User: A phenylalanine sits one place from the end of this target's chain, in an exposed loop, with a leucine after it. The target is a soluble ligand binding domain-containing protein from Coraliomargarita sinensis, and the binder is an antibody Fv. Here are the sequences.
Target: MVTVLGHGVVEGKEGHYYFKTGYTLRQLLTDGTVELIKYPARVIRIQRESDKKKIISVDRKKLIEDPNIDGFTLKEGDIIYITEPFL
Starting binder, VH and then VL: VH: EVQLVESGGGVVQPGGSLRLSCVASGFTFDDSRGNWVRQAPGKGLEWVAFVRYDTSRKYYAESVRGRFTISRDDSKNTVFLQMDSLRPEDTAIYYCAKIERDDDDDDEEHRSNHWGQGTLVTVSS VL: QSALTQPASVSGSPGQSITISCTGTTSDVDDLDEVSWYQQHPGKAPKAIIFDTDERHSGISNRFSGSKFGNTASLTISGLQAEDEADYYCAADDLEERALFGGGTKVTVL

Predicted structure:
């Protein structure tokens, strides 16, 4: 189970998402599971339960558009922040 | 052609109020985020306020929170800034800025970011 | 107060490349957020040049390029021309609470 938060997620769609082993962030963003606003931030931030002090940054544009980029395998307890830019 | 035009600036005494308007032409605000950015004479740019396209979220710089209110009226294609309890340090040119992003198509990765010409607000006795 | 640090000035000769840095302070993140860049000639409104760190706005010359490494974004102007003499500002968001501008960099063409 992962948690998706931030104002880049459509209102009411923040929360917990269940997944099977081997599921990736690319899949989460592209298979209709998570609904994003029209203009979400390009950088997605991930906090991992195994190292809560380290924030992992993922380029959403490259993740979705470049099949040669690793899809970013999700782990139990991941917190995924998708924000809304102002400027 | 796309234009943003600010109005409502002027000279006011400390403690006074002004209401700024930003009218868009050549496009609509309905999918855009509205920002006010100010520039004091001889100084850099300072972000002031943000309103989401659906008005669900509004944010303010700490220096103006509680005194300024951002709003929008999509029927008039206009973003507003209500400025109350004005102080001398609020003296600046106030710019309206609009950011468009398109995440549907590679040909549309170019984005228009439009700024108005600014409207001068002077707060002095 | 700006949380994005830019050099006060950068200068170069016509035809050279110059780079303007924009460094964020990070309390909870290893990388800088997406950065936008704005050009402002004296007496004029700002003009957007770069969004999403490295994407040029429509009509912006390919002499302008953006990049990011770690907590520092950079604007590079290649083939420097007299009309590039202006103030340049970076901007970024801070955890969905506010937007911030850097203090600005004056570019002088010698």
């Amino acid at each position: 189970m992962v948690t998706v938060l931030g104002h880049g997620v459509v209102e009411g769609k923040e929360g917990h998402y269940y997944f099977k082993t081997g599921y990736t962030l690319r899949q989460l963003l592209t298979d209709g599971t998570v609904e994003l606003i029209k203009y979400p931030a390009r950088v997605i931030r991930i906090q991992r339960e195994s190292d809560k002090k380290k924030i992992i940054s993922v380029d959403r544009k490259k993740l979705i558009e470049d099949p040669n980029i690793d899809g970013f395998t999700l782990k139990e307890g991941d917190i995924i922040y998708i924000t809304e830019p102002f400027l | 052609e796309v234009q943003l035009v600010e109005s409502g600036g002027g000279v006011v005494q400390p403690g006074g109020s002004l209401r700024l308007s930003c009218v868009a032409s050549g496009f609509t605000f309905d999918d855009s985020r509205g920002n006010w950015v100010r520039q004091a004479p001889g100084k850099g740019l300072e972000w002031v306020a943000f309103v989401r396209y659906d008005t669900s979220r509004k944010y303010y710089a700490e220096s103006v929170r509680g005194r300024f209110t951002i709003s929008r009226d999509d029927s008039k294609n206009t973003v507003f800034l209500q400025m109350d309890s004005l102080r001398p340090e609020d003296t600046a040119i106030y710019y309206c800025a609009k950011i468009e992003r398109d995440d549907d198509d590679d040909d549309e990765e170019h984005r228009s970011n439009h700024w108005g010409q600014g409207t001068l607000v002077t707060v002095s006795s | 107060q700006s949380a994005l640090t830019q050099p006060a000035s950068v200068s170069g000769s016509p035809g050279q490349s110059i780079t303007i840095s924009c460094t964020g302070t990070t309390s909870d993140v290893d990388d800088l957020d997406e950065v936008s860049w704005y050009q402002q000639h004296p007496g004029k409104a700002p003009k957007a040049i770069i969004f999403d760190t490295d994407e040029r706005h429509s009509g912006i010359s390919n002499r302008f390029s953006g990049s990011k490494f770690g907590n520092t974004a950079s604007l590079t102007i290649s083939g420097l021309q007299a009309e590039d003499e202006a103030d340049y500002y970076c901007a970024a968001d801070d955890l969905e609470e506010r937007a911030l501008f850097g203090g600005g960099t004056k570019v002088t063409v010698l």
What does the binder do around that phenylalanine, and how far can the answers be trusted?

Model: Every structure and every binding effect here was computed with a model, not measured, so whether any of these antibodies really binds is unknown. Numbering runs sequentially along each chain. The phenylalanine is F86. In the modelled starting complex, H:W47, H:F50 and H:Y59 lie against it, and the side chain of H:N35 hydrogen-bonds to its backbone. L87 next door meets H:I99 and L:F101. Beside this greasy tip is an acid, E84, paired with H:R52. The rest of the site is largely basic: K38, R42, R45 and K61 face binder acids such as H:D31, L:D33, L:D54 and H:E109. The starting binder is the first parent sequence, and each candidate is compared with the parent of its moment.

User: Take L:D33E/L:D93Q. In the parent sequence, L:D33 in CDR-L1 forms a salt bridge with R45, and L:D93 in CDR-L3 rests on P85 and F86 while its side chain hydrogen-bonds to the F86 backbone. What happens?

Model: The pair is predicted to be harmless, with no clear gain, so the parent sequence stays. L:E33 gives up the R45 salt bridge but hydrogen-bonds to S57 and lies against V43. L:Q93 keeps the bond to the F86 backbone. The pose shifts a little, and H:R33 loses its hold on P85. Contacts lost and gained may roughly cancel.

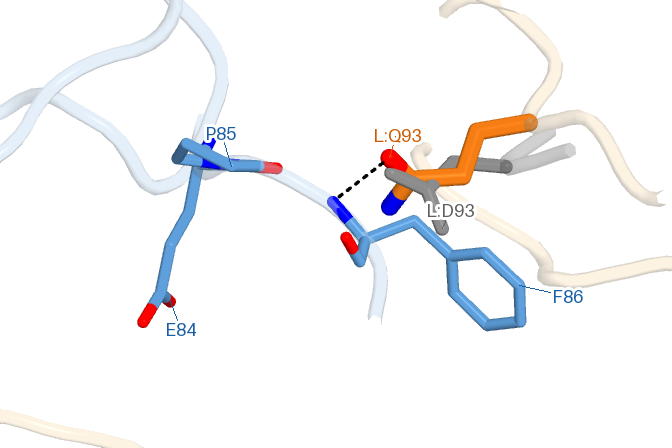
L:D93Q near target residues E84, P85 and F86, with the old side chain gray, the new one orange, the target's residues blue, and the old binder laid onto the new pose. The close-ups each come from a single predicted structure, whose polar contacts are dashed; the text goes by what most predictions agree on, which may be fewer bonds.

User: Now the same two substitutions with two more: H:R57Y/L:D33E/L:E34D/L:D93Q. H:R57 in CDR-H2 hydrogen-bonds to H7 and stacks against it, while L:E34 in CDR-L1 leans on R42 and V43.

Model: This candidate is a better predicted binder, and all four substitutions carry forward into the new parent sequence. H:Y57 still covers H7, though without the hydrogen bond. The shorter L:D34 now bonds through its side chain to the V43 backbone, L:E33 reaches S57 again, and L:Q93 bonds to the E84 backbone. H:R33 also picks up a salt bridge with E84. Since L:D33E/L:D93Q alone changed little, the gain probably depends on H:R57Y, L:E34D or both; nothing here separates them.

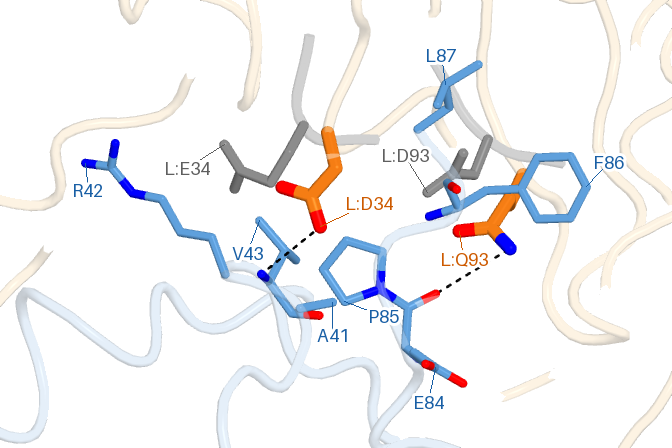
L:D93Q and L:E34D near target residues A41, R42, V43, E84, P85, F86 and L87.

User: Next is H:S56T/L:D34T/L:D94S. H:S56 in CDR-H2 touches E11, L:D34 bonds to the V43 backbone, and L:D94 in CDR-L3 only brushes R45.

Model: It scores far below the parent sequence, which is kept. L:T34 still sits on R42 and V43, but the hydrogen bond is gone. H:T56 scarcely reaches E11, and L:S94 has no lasting contact. Further away, H:N35 loses its bond to the F86 backbone. Two acids have left a basic patch of the target, which likely hurts, but the three substitutions can't be judged separately.

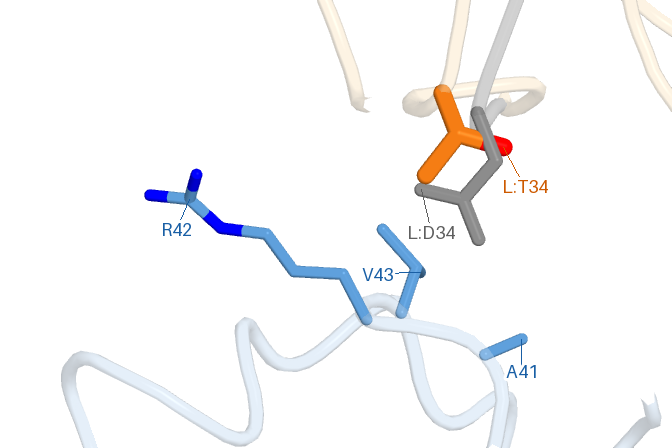
L:D34T near target residues A41, R42 and V43.

User: What about H:D31S/H:Y53W/H:D103N? In the parent sequence H:D31 in CDR-H1 grazes Y39, H:Y53 in CDR-H2 lightly meets I37 and E84, and H:D103 in CDR-H3 hydrogen-bonds to Y39.

Model: No real difference is predicted, and the parent sequence stays. H:S31 grazes Y39 much as before, H:W53 finds nothing lasting, and H:N103 keeps only a light touch on Y39. Most of these contacts were weak to begin with, which probably explains why changing them costs so little.

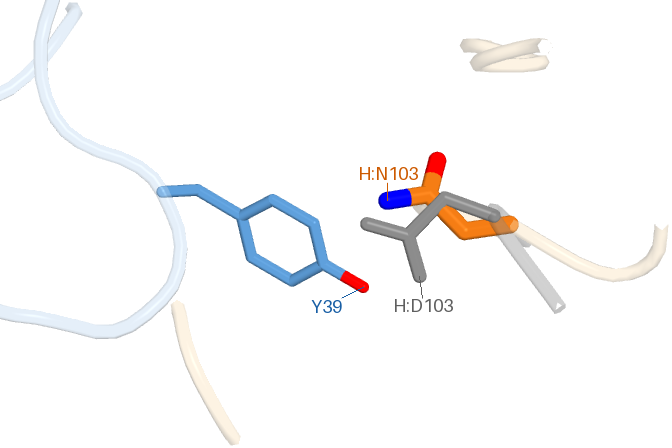
H:D103N near target residue Y39.

User: Then H:R33N/H:N113H/L:E33D. H:R33 in CDR-H1 has its salt bridge with E84 and also covers F86, H:N113 in CDR-H3 rests on L87, and L:E33 bonds to S57 while lying against V43 and R45.

Model: This one is a poorer predicted binder, so nothing is carried forward. H:N33 can only hydrogen-bond to E84, and H:H113 has a fainter touch on L87. L:D33 regains the salt bridge with R45 but lets go of S57. Replacing a charged arginine with a neutral asparagine opposite an acid is a plausible part of the loss, though the other two substitutions may share it.

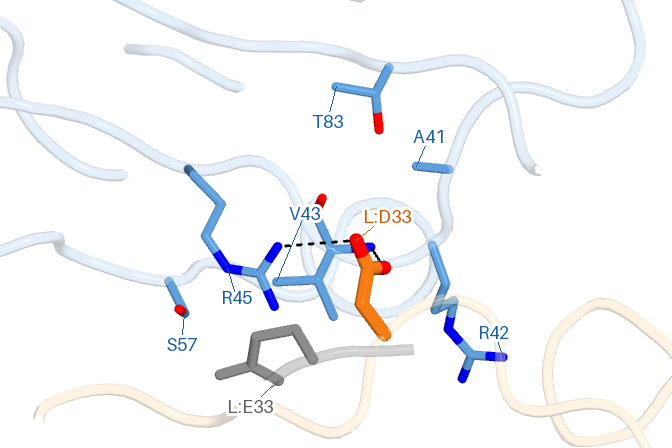
L:E33D near target residues A41, R42, V43, R45, S57 and T83.

User: Consider H:R52Q/H:Y57E/L:L32R/L:S36A. H:R52 in CDR-H2 pairs with E84 and hydrogen-bonds to the backbones of H7 and V9. H:Y57 lies on H7. In CDR-L1, L:L32 skims R45 and L:S36 skims L87.

Model: The group is predicted to be strongly harmful, and the parent sequence stands. H:Q52 keeps contact with H7 but has no salt bridge with E84. H:E57 and L:A36 have no lasting partner, while L:R32 moves onto D59. The pose shifts, and H:Y53 takes up a hydrogen bond with H7. A neutral glutamine can't replace arginine's charge beside E84, which is one likely cost among four substitutions.

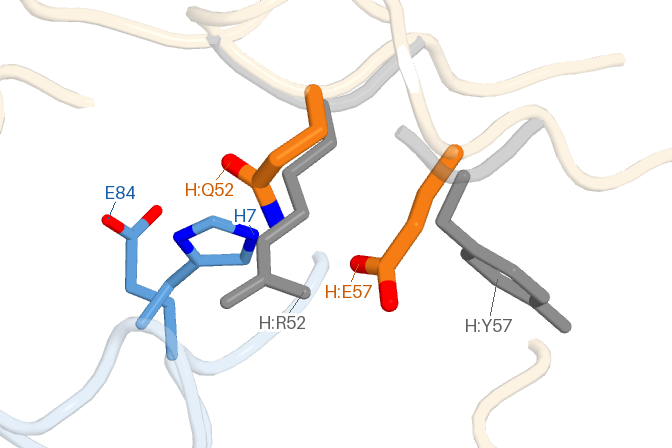
H:R52Q and H:Y57E near target residues H7 and E84, with the old binder laid onto the new pose.

User: Try H:R33H/H:Y57F. H:R33 still pairs with E84 and covers F86, and H:Y57 still covers H7.

Model: This candidate scores above the parent sequence and replaces it. H:F57 now spans H7 and F86, a sensible place for a greasy aromatic ring. H:H33, by contrast, makes only light contact with E84, P85 and F86, and the salt bridge is gone. H:F50 gains contact with E84, and L:Q93 with P85. The extra contact with F86 may help, but the contacts don't fully explain why losing a salt bridge is tolerated.

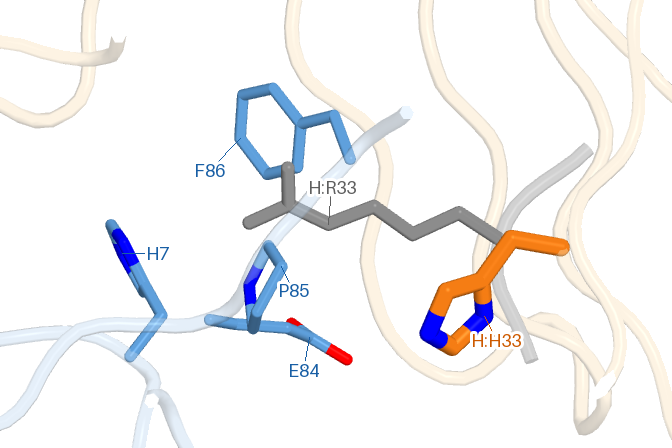
H:R33H near target residues H7, E84, P85 and F86.

User: Next, H:D107Q/L:D31V. H:D107 in CDR-H3 lightly meets K61, and L:D31 in CDR-L1 bonds to R45 through its own backbone.

Model: Together they're expected to hurt, so the parent sequence is unchanged. L:V31 keeps the backbone bond and adds contact with I55, but H:Q107 has no lasting contact. Elsewhere, H:D31 loses a salt bridge with K38, and H:R52 loses its bond to the H7 backbone. Both substitutions remove an acid near basic residues, which may be the common thread.

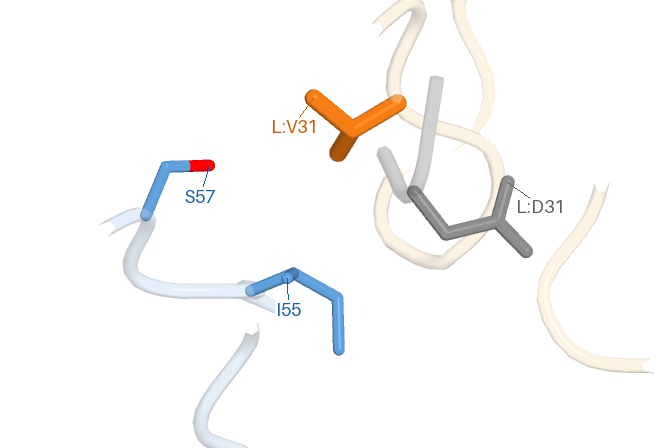
L:D31V near target residues I55 and S57.

User: And L:D34G/L:L95F? L:D34 holds the V43 backbone, while L:L95 in CDR-L3 sits on R45 and Y81.

Model: The result falls far below the parent sequence, which remains. L:F95 reaches slightly more, adding I55 to R45 and Y81. L:G34 only skims R42 and V43. The pose shifts, and H:D31 loses K38. Glycine has no side chain with which to hold V43, so that substitution is a likely contributor, but L:L95F can't be cleared.

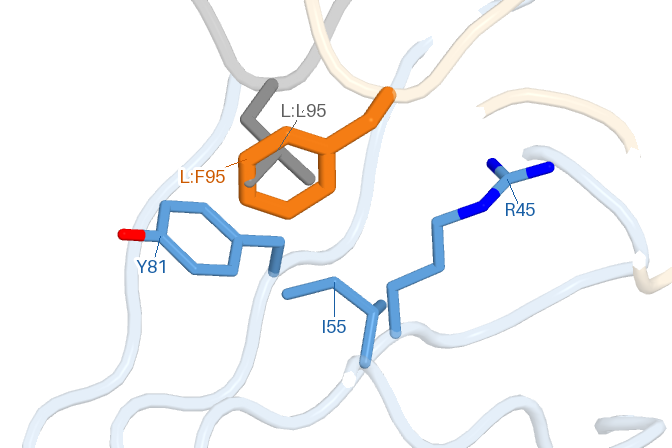
L:L95F near target residues R45, I55 and Y81.

User: Here is a broader candidate: H:R52G/H:Y59F/H:D103F/L:D34I. H:R52 pairs with E84 and bonds to the H7 backbone, H:Y59 in CDR-H2 lies on F86, H:D103 lightly meets K38 and Y39, and L:D34 holds the V43 backbone.

Model: It is a far poorer predicted binder, and the parent sequence is kept. The modelled binder settles in a different pose: H:G52 only grazes Y81, H:F59 rests on R45, H:F103 brushes E11, and L:I34 lands on Y39 and P85. Three charged side chains are gone at once, which probably weakens the original placement. Which loss matters most can't be told.

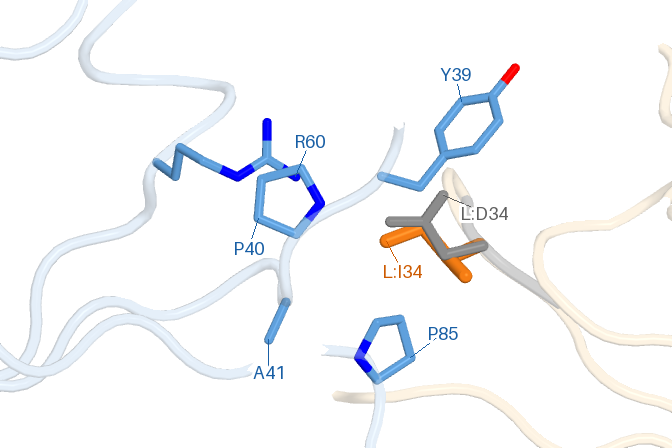
L:D34I near target residues Y39, P40, A41, R60 and P85, with the old binder laid onto the new pose.

User: How does H:F50L/L:S36N do? H:F50 in CDR-H2 lies against E84 and F86, and L:S36 skims L87.

Model: This pair is predicted to be harmful, though not drastically, and the parent sequence stays. L:N36 actually gains a hydrogen bond to the L87 backbone. H:L50 keeps F86 but loses E84, H:W47 loses F86, and H:D31 loses its salt bridge with K38. Leucine is smaller than phenylalanine and not aromatic, so it may cover F86 less well.

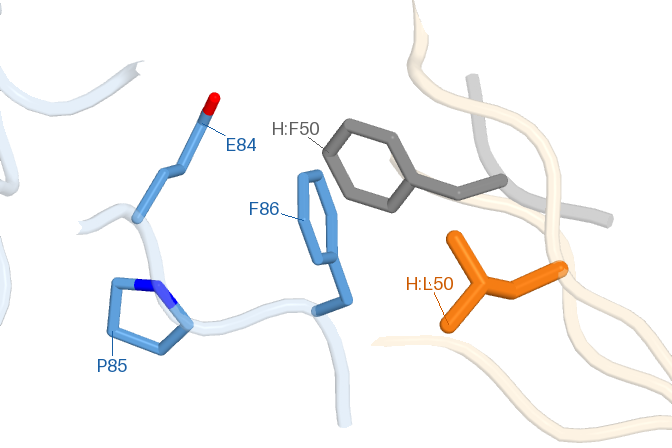
H:F50L near target residues E84, P85 and F86.

User: Now H:F57Y/L:D31Y/L:A99Y. H:F57 spans H7 and F86, L:D31 bonds to R45 through its backbone, and L:A99 in CDR-L3 just reaches F86.

Model: The trio is predicted to be helpful, and it becomes the new parent sequence. H:Y57 stays on H7 and gains a hydrogen bond with E84, at the price of F86. L:Y31 keeps the backbone bond and adds I55. L:Y99 covers both F86 and L87, where the small alanine had little to offer. H:Y59 also gains a hydrogen bond with H7. More aromatic surface beside a greasy tip likely helps, but the shares of the three are unknown.

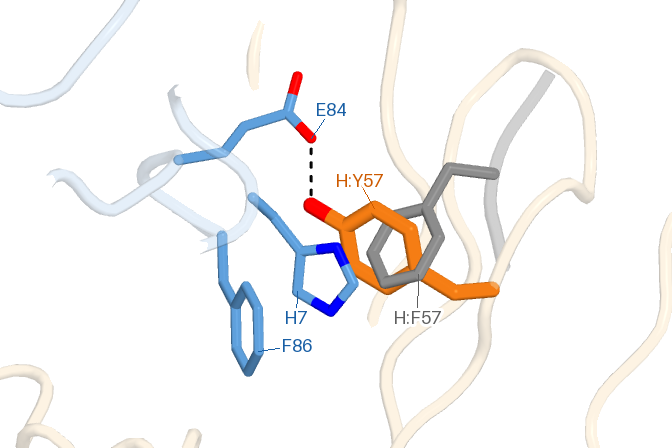
H:F57Y near target residues H7, E84 and F86.

User: Would H:I99W/H:D103S/L:Y99W go further? In this parent sequence H:I99 in CDR-H3 rests on L87, H:D103 has a salt bridge with K38 and a bond from its backbone to Y39, and L:Y99 covers F86 and L87.

Model: It scores far below the parent sequence, so none of it is kept. H:W99 adds Y39 to L87, and L:W99 touches the same two residues as the tyrosine did. H:S103, however, only skims K38 and Y39, and H:A97 loses L87. An uncharged serine can't pair with K38, which probably accounts for part of the drop; the two bulky tryptophans may account for more.

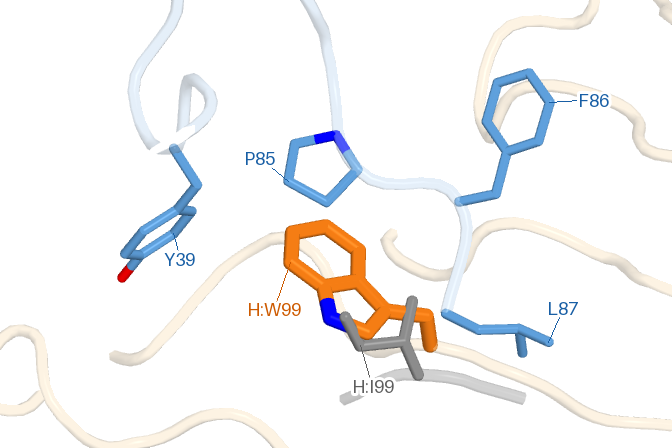
H:I99W near target residues Y39, P85, F86 and L87.

User: What about the light chain alone, with L:D52S/L:L95R/L:E97S? L:D52 in CDR-L2 sits on R42, L:L95 on R45 and Y81, and L:E97 in CDR-L3 on H7.

Model: A large loss is predicted, and the parent sequence holds. L:R95 stays by R45, now as one positive charge facing another, and it no longer meets Y81. L:S52 bonds to R42 through its backbone, and L:S97 moves from H7 to F86. H:Y59 loses H7 as well. Charge repulsion at R45 is the plainest likely cause, with two acids also gone.

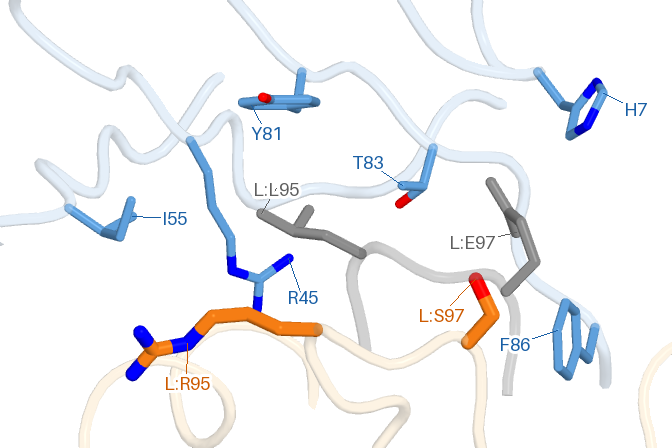
L:L95R and L:E97S near target residues H7, R45, I55, Y81, T83 and F86.

User: And H:A97L/L:Y99W? H:A97 in CDR-H3 touches L87, and L:Y99 covers F86 and L87.

Model: The outcome is again far poorer than the parent sequence, which stays. Both new side chains meet the same target residues as the old ones. What disappears is L:Q93's contact with F86, including the bond to its backbone. Two larger side chains may crowd this spot, but the contacts explain only part of so large a drop.

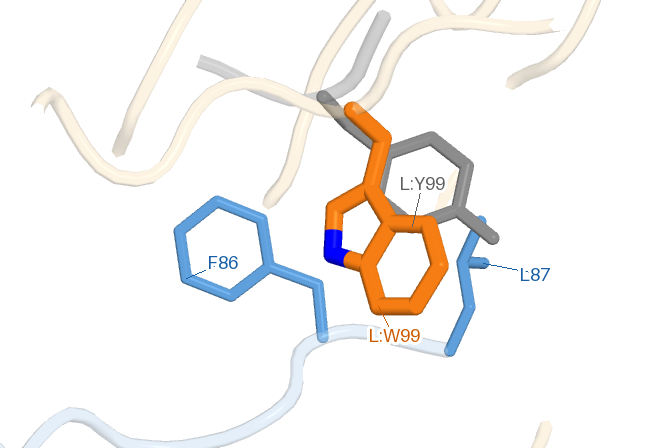
L:Y99W near target residues F86 and L87.

User: Take H:I99L/H:R101L/L:L32I/L:D34E. H:I99 rests on L87, H:R101 in CDR-H3 on Y39, L:L32 skims R45, and L:D34 holds the V43 backbone.

Model: The candidate is a poorer predicted binder, and the parent sequence is retained. Yet its contacts look rich: H:L99 reaches P85, F86 and L87, H:L101 stays on Y39, and L:E34 bonds to the R42 and V43 backbones and pairs with R45. On the other side, H:Y57 trades its bond with E84 for one with H7, and L:Y31 loses R45. These contacts don't account for the result.

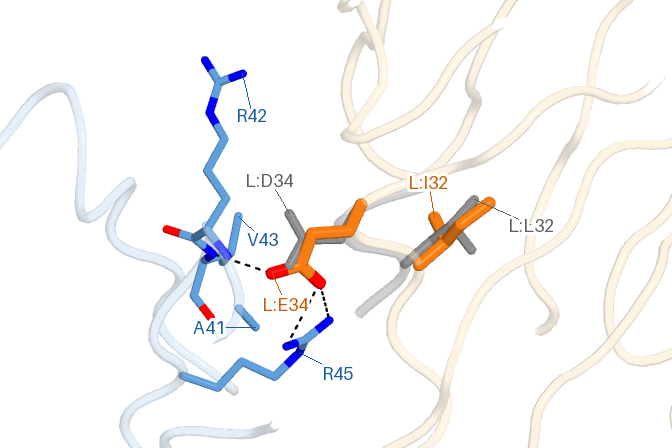
L:D34E and L:L32I near target residues A41, R42, V43 and R45.

User: Next, H:H33N/H:Y57R/H:I99G/L:L95I. H:H33 lightly meets E84, P85 and F86, H:Y57 covers H7 and bonds to E84, H:I99 rests on L87, and L:L95 on R45 and Y81.

Model: These are expected to hurt as a group, and the parent sequence doesn't change. H:N33 gains a bond to the P85 backbone, and L:I95 keeps both its neighbors. H:R57 stays on H7 but drops the bond with E84, and H:G99 merely skims F86 and L87. Glycine offers no greasy side chain to L87, a probable part of the cost.

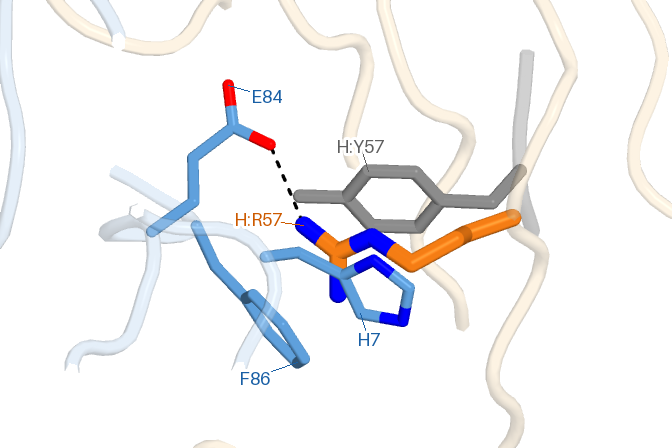
H:Y57R near target residues H7, E84 and F86.

User: And H:F50L/L:D28N/L:Y99R? H:F50 lies on F86, L:D28 in CDR-L1 has no lasting contact, and L:Y99 covers F86 and L87.

Model: This candidate also scores below the parent sequence, which is kept. L:R99 bonds to the backbones of P85 and F86 but leaves L87, H:L50 only skims E84 and F86, and L:N28 is as idle as the aspartate was. The pose shifts, and H:N35 and H:W47 both lose F86. Less aromatic cover on F86 fits the result, though H:F50L and L:Y99R can't be separated.

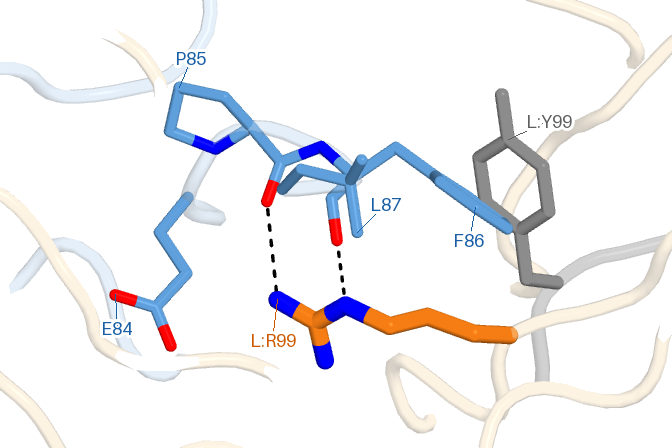
L:Y99R near target residues E84, P85, F86 and L87.

User: Which sequence comes out best overall?

Model: It is the parent sequence set by H:F57Y/L:D31Y/L:A99Y, predicted to be a far better binder than the starting one. Against the start it carries H:R33H/H:R57Y/L:D31Y/L:D33E/L:E34D/L:D93Q/L:A99Y.
Best predicted binder, VH and then VL: VH: EVQLVESGGGVVQPGGSLRLSCVASGFTFDDSHGNWVRQAPGKGLEWVAFVRYDTSYKYYAESVRGRFTISRDDSKNTVFLQMDSLRPEDTAIYYCAKIERDDDDDDEEHRSNHWGQGTLVTVSS VL: QSALTQPASVSGSPGQSITISCTGTTSDVDYLEDVSWYQQHPGKAPKAIIFDTDERHSGISNRFSGSKFGNTASLTISGLQAEDEADYYCAAQDLEERYLFGGGTKVTVL

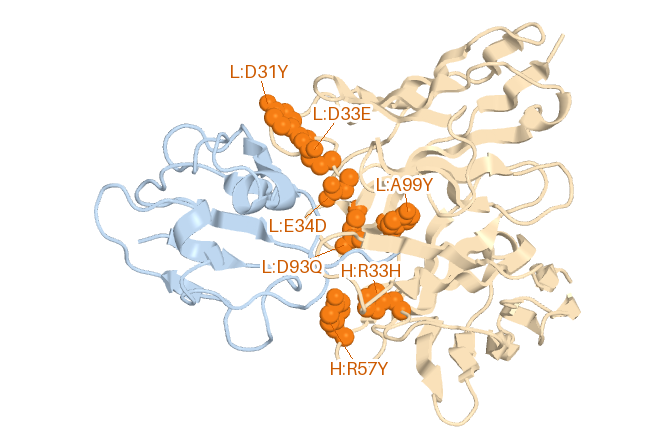
The whole final complex, with the target pale blue, the binder pale orange, and the side chains that differ from the start shown as orange spheres.

User: So what does this target want from a binder?

Model: The predictions favor an aromatic, well-fitted cover over F86 and L87. H:F50 is best left alone, since leucine appears only in poorer candidates. At L:99, tyrosine came in with a gain, while tryptophan and arginine appear only in losses, so more bulk or charge isn't better. H:I99 also looks worth keeping, as glycine, leucine and tryptophan all came with losses.

Beside that tip, H7 and E84 suit an aromatic residue at H:57: tyrosine and phenylalanine both appear in gains, glutamate and arginine in losses. H:R52 should stay positive opposite E84, because both neutral replacements came with large drops. H:33 tolerates histidine, while asparagine appears only in poorer candidates.

The basic side, K38, R42 and R45, favors acids. L:D34 is the most consistent case: threonine, glycine and isoleucine accompany large losses, and even glutamate a smaller one. H:D103 is less certain, since asparagine was harmless in one setting, while serine and phenylalanine came with large losses. L:31 is open too, with tyrosine in a gain and valine in a loss.

What to avoid is added positive charge near R45, as with arginine at L:95, and loss of the acids facing the basic patch. Nearly all of this rests on substitutions made together, so each position is a predicted preference, and testing them one at a time would sharpen it.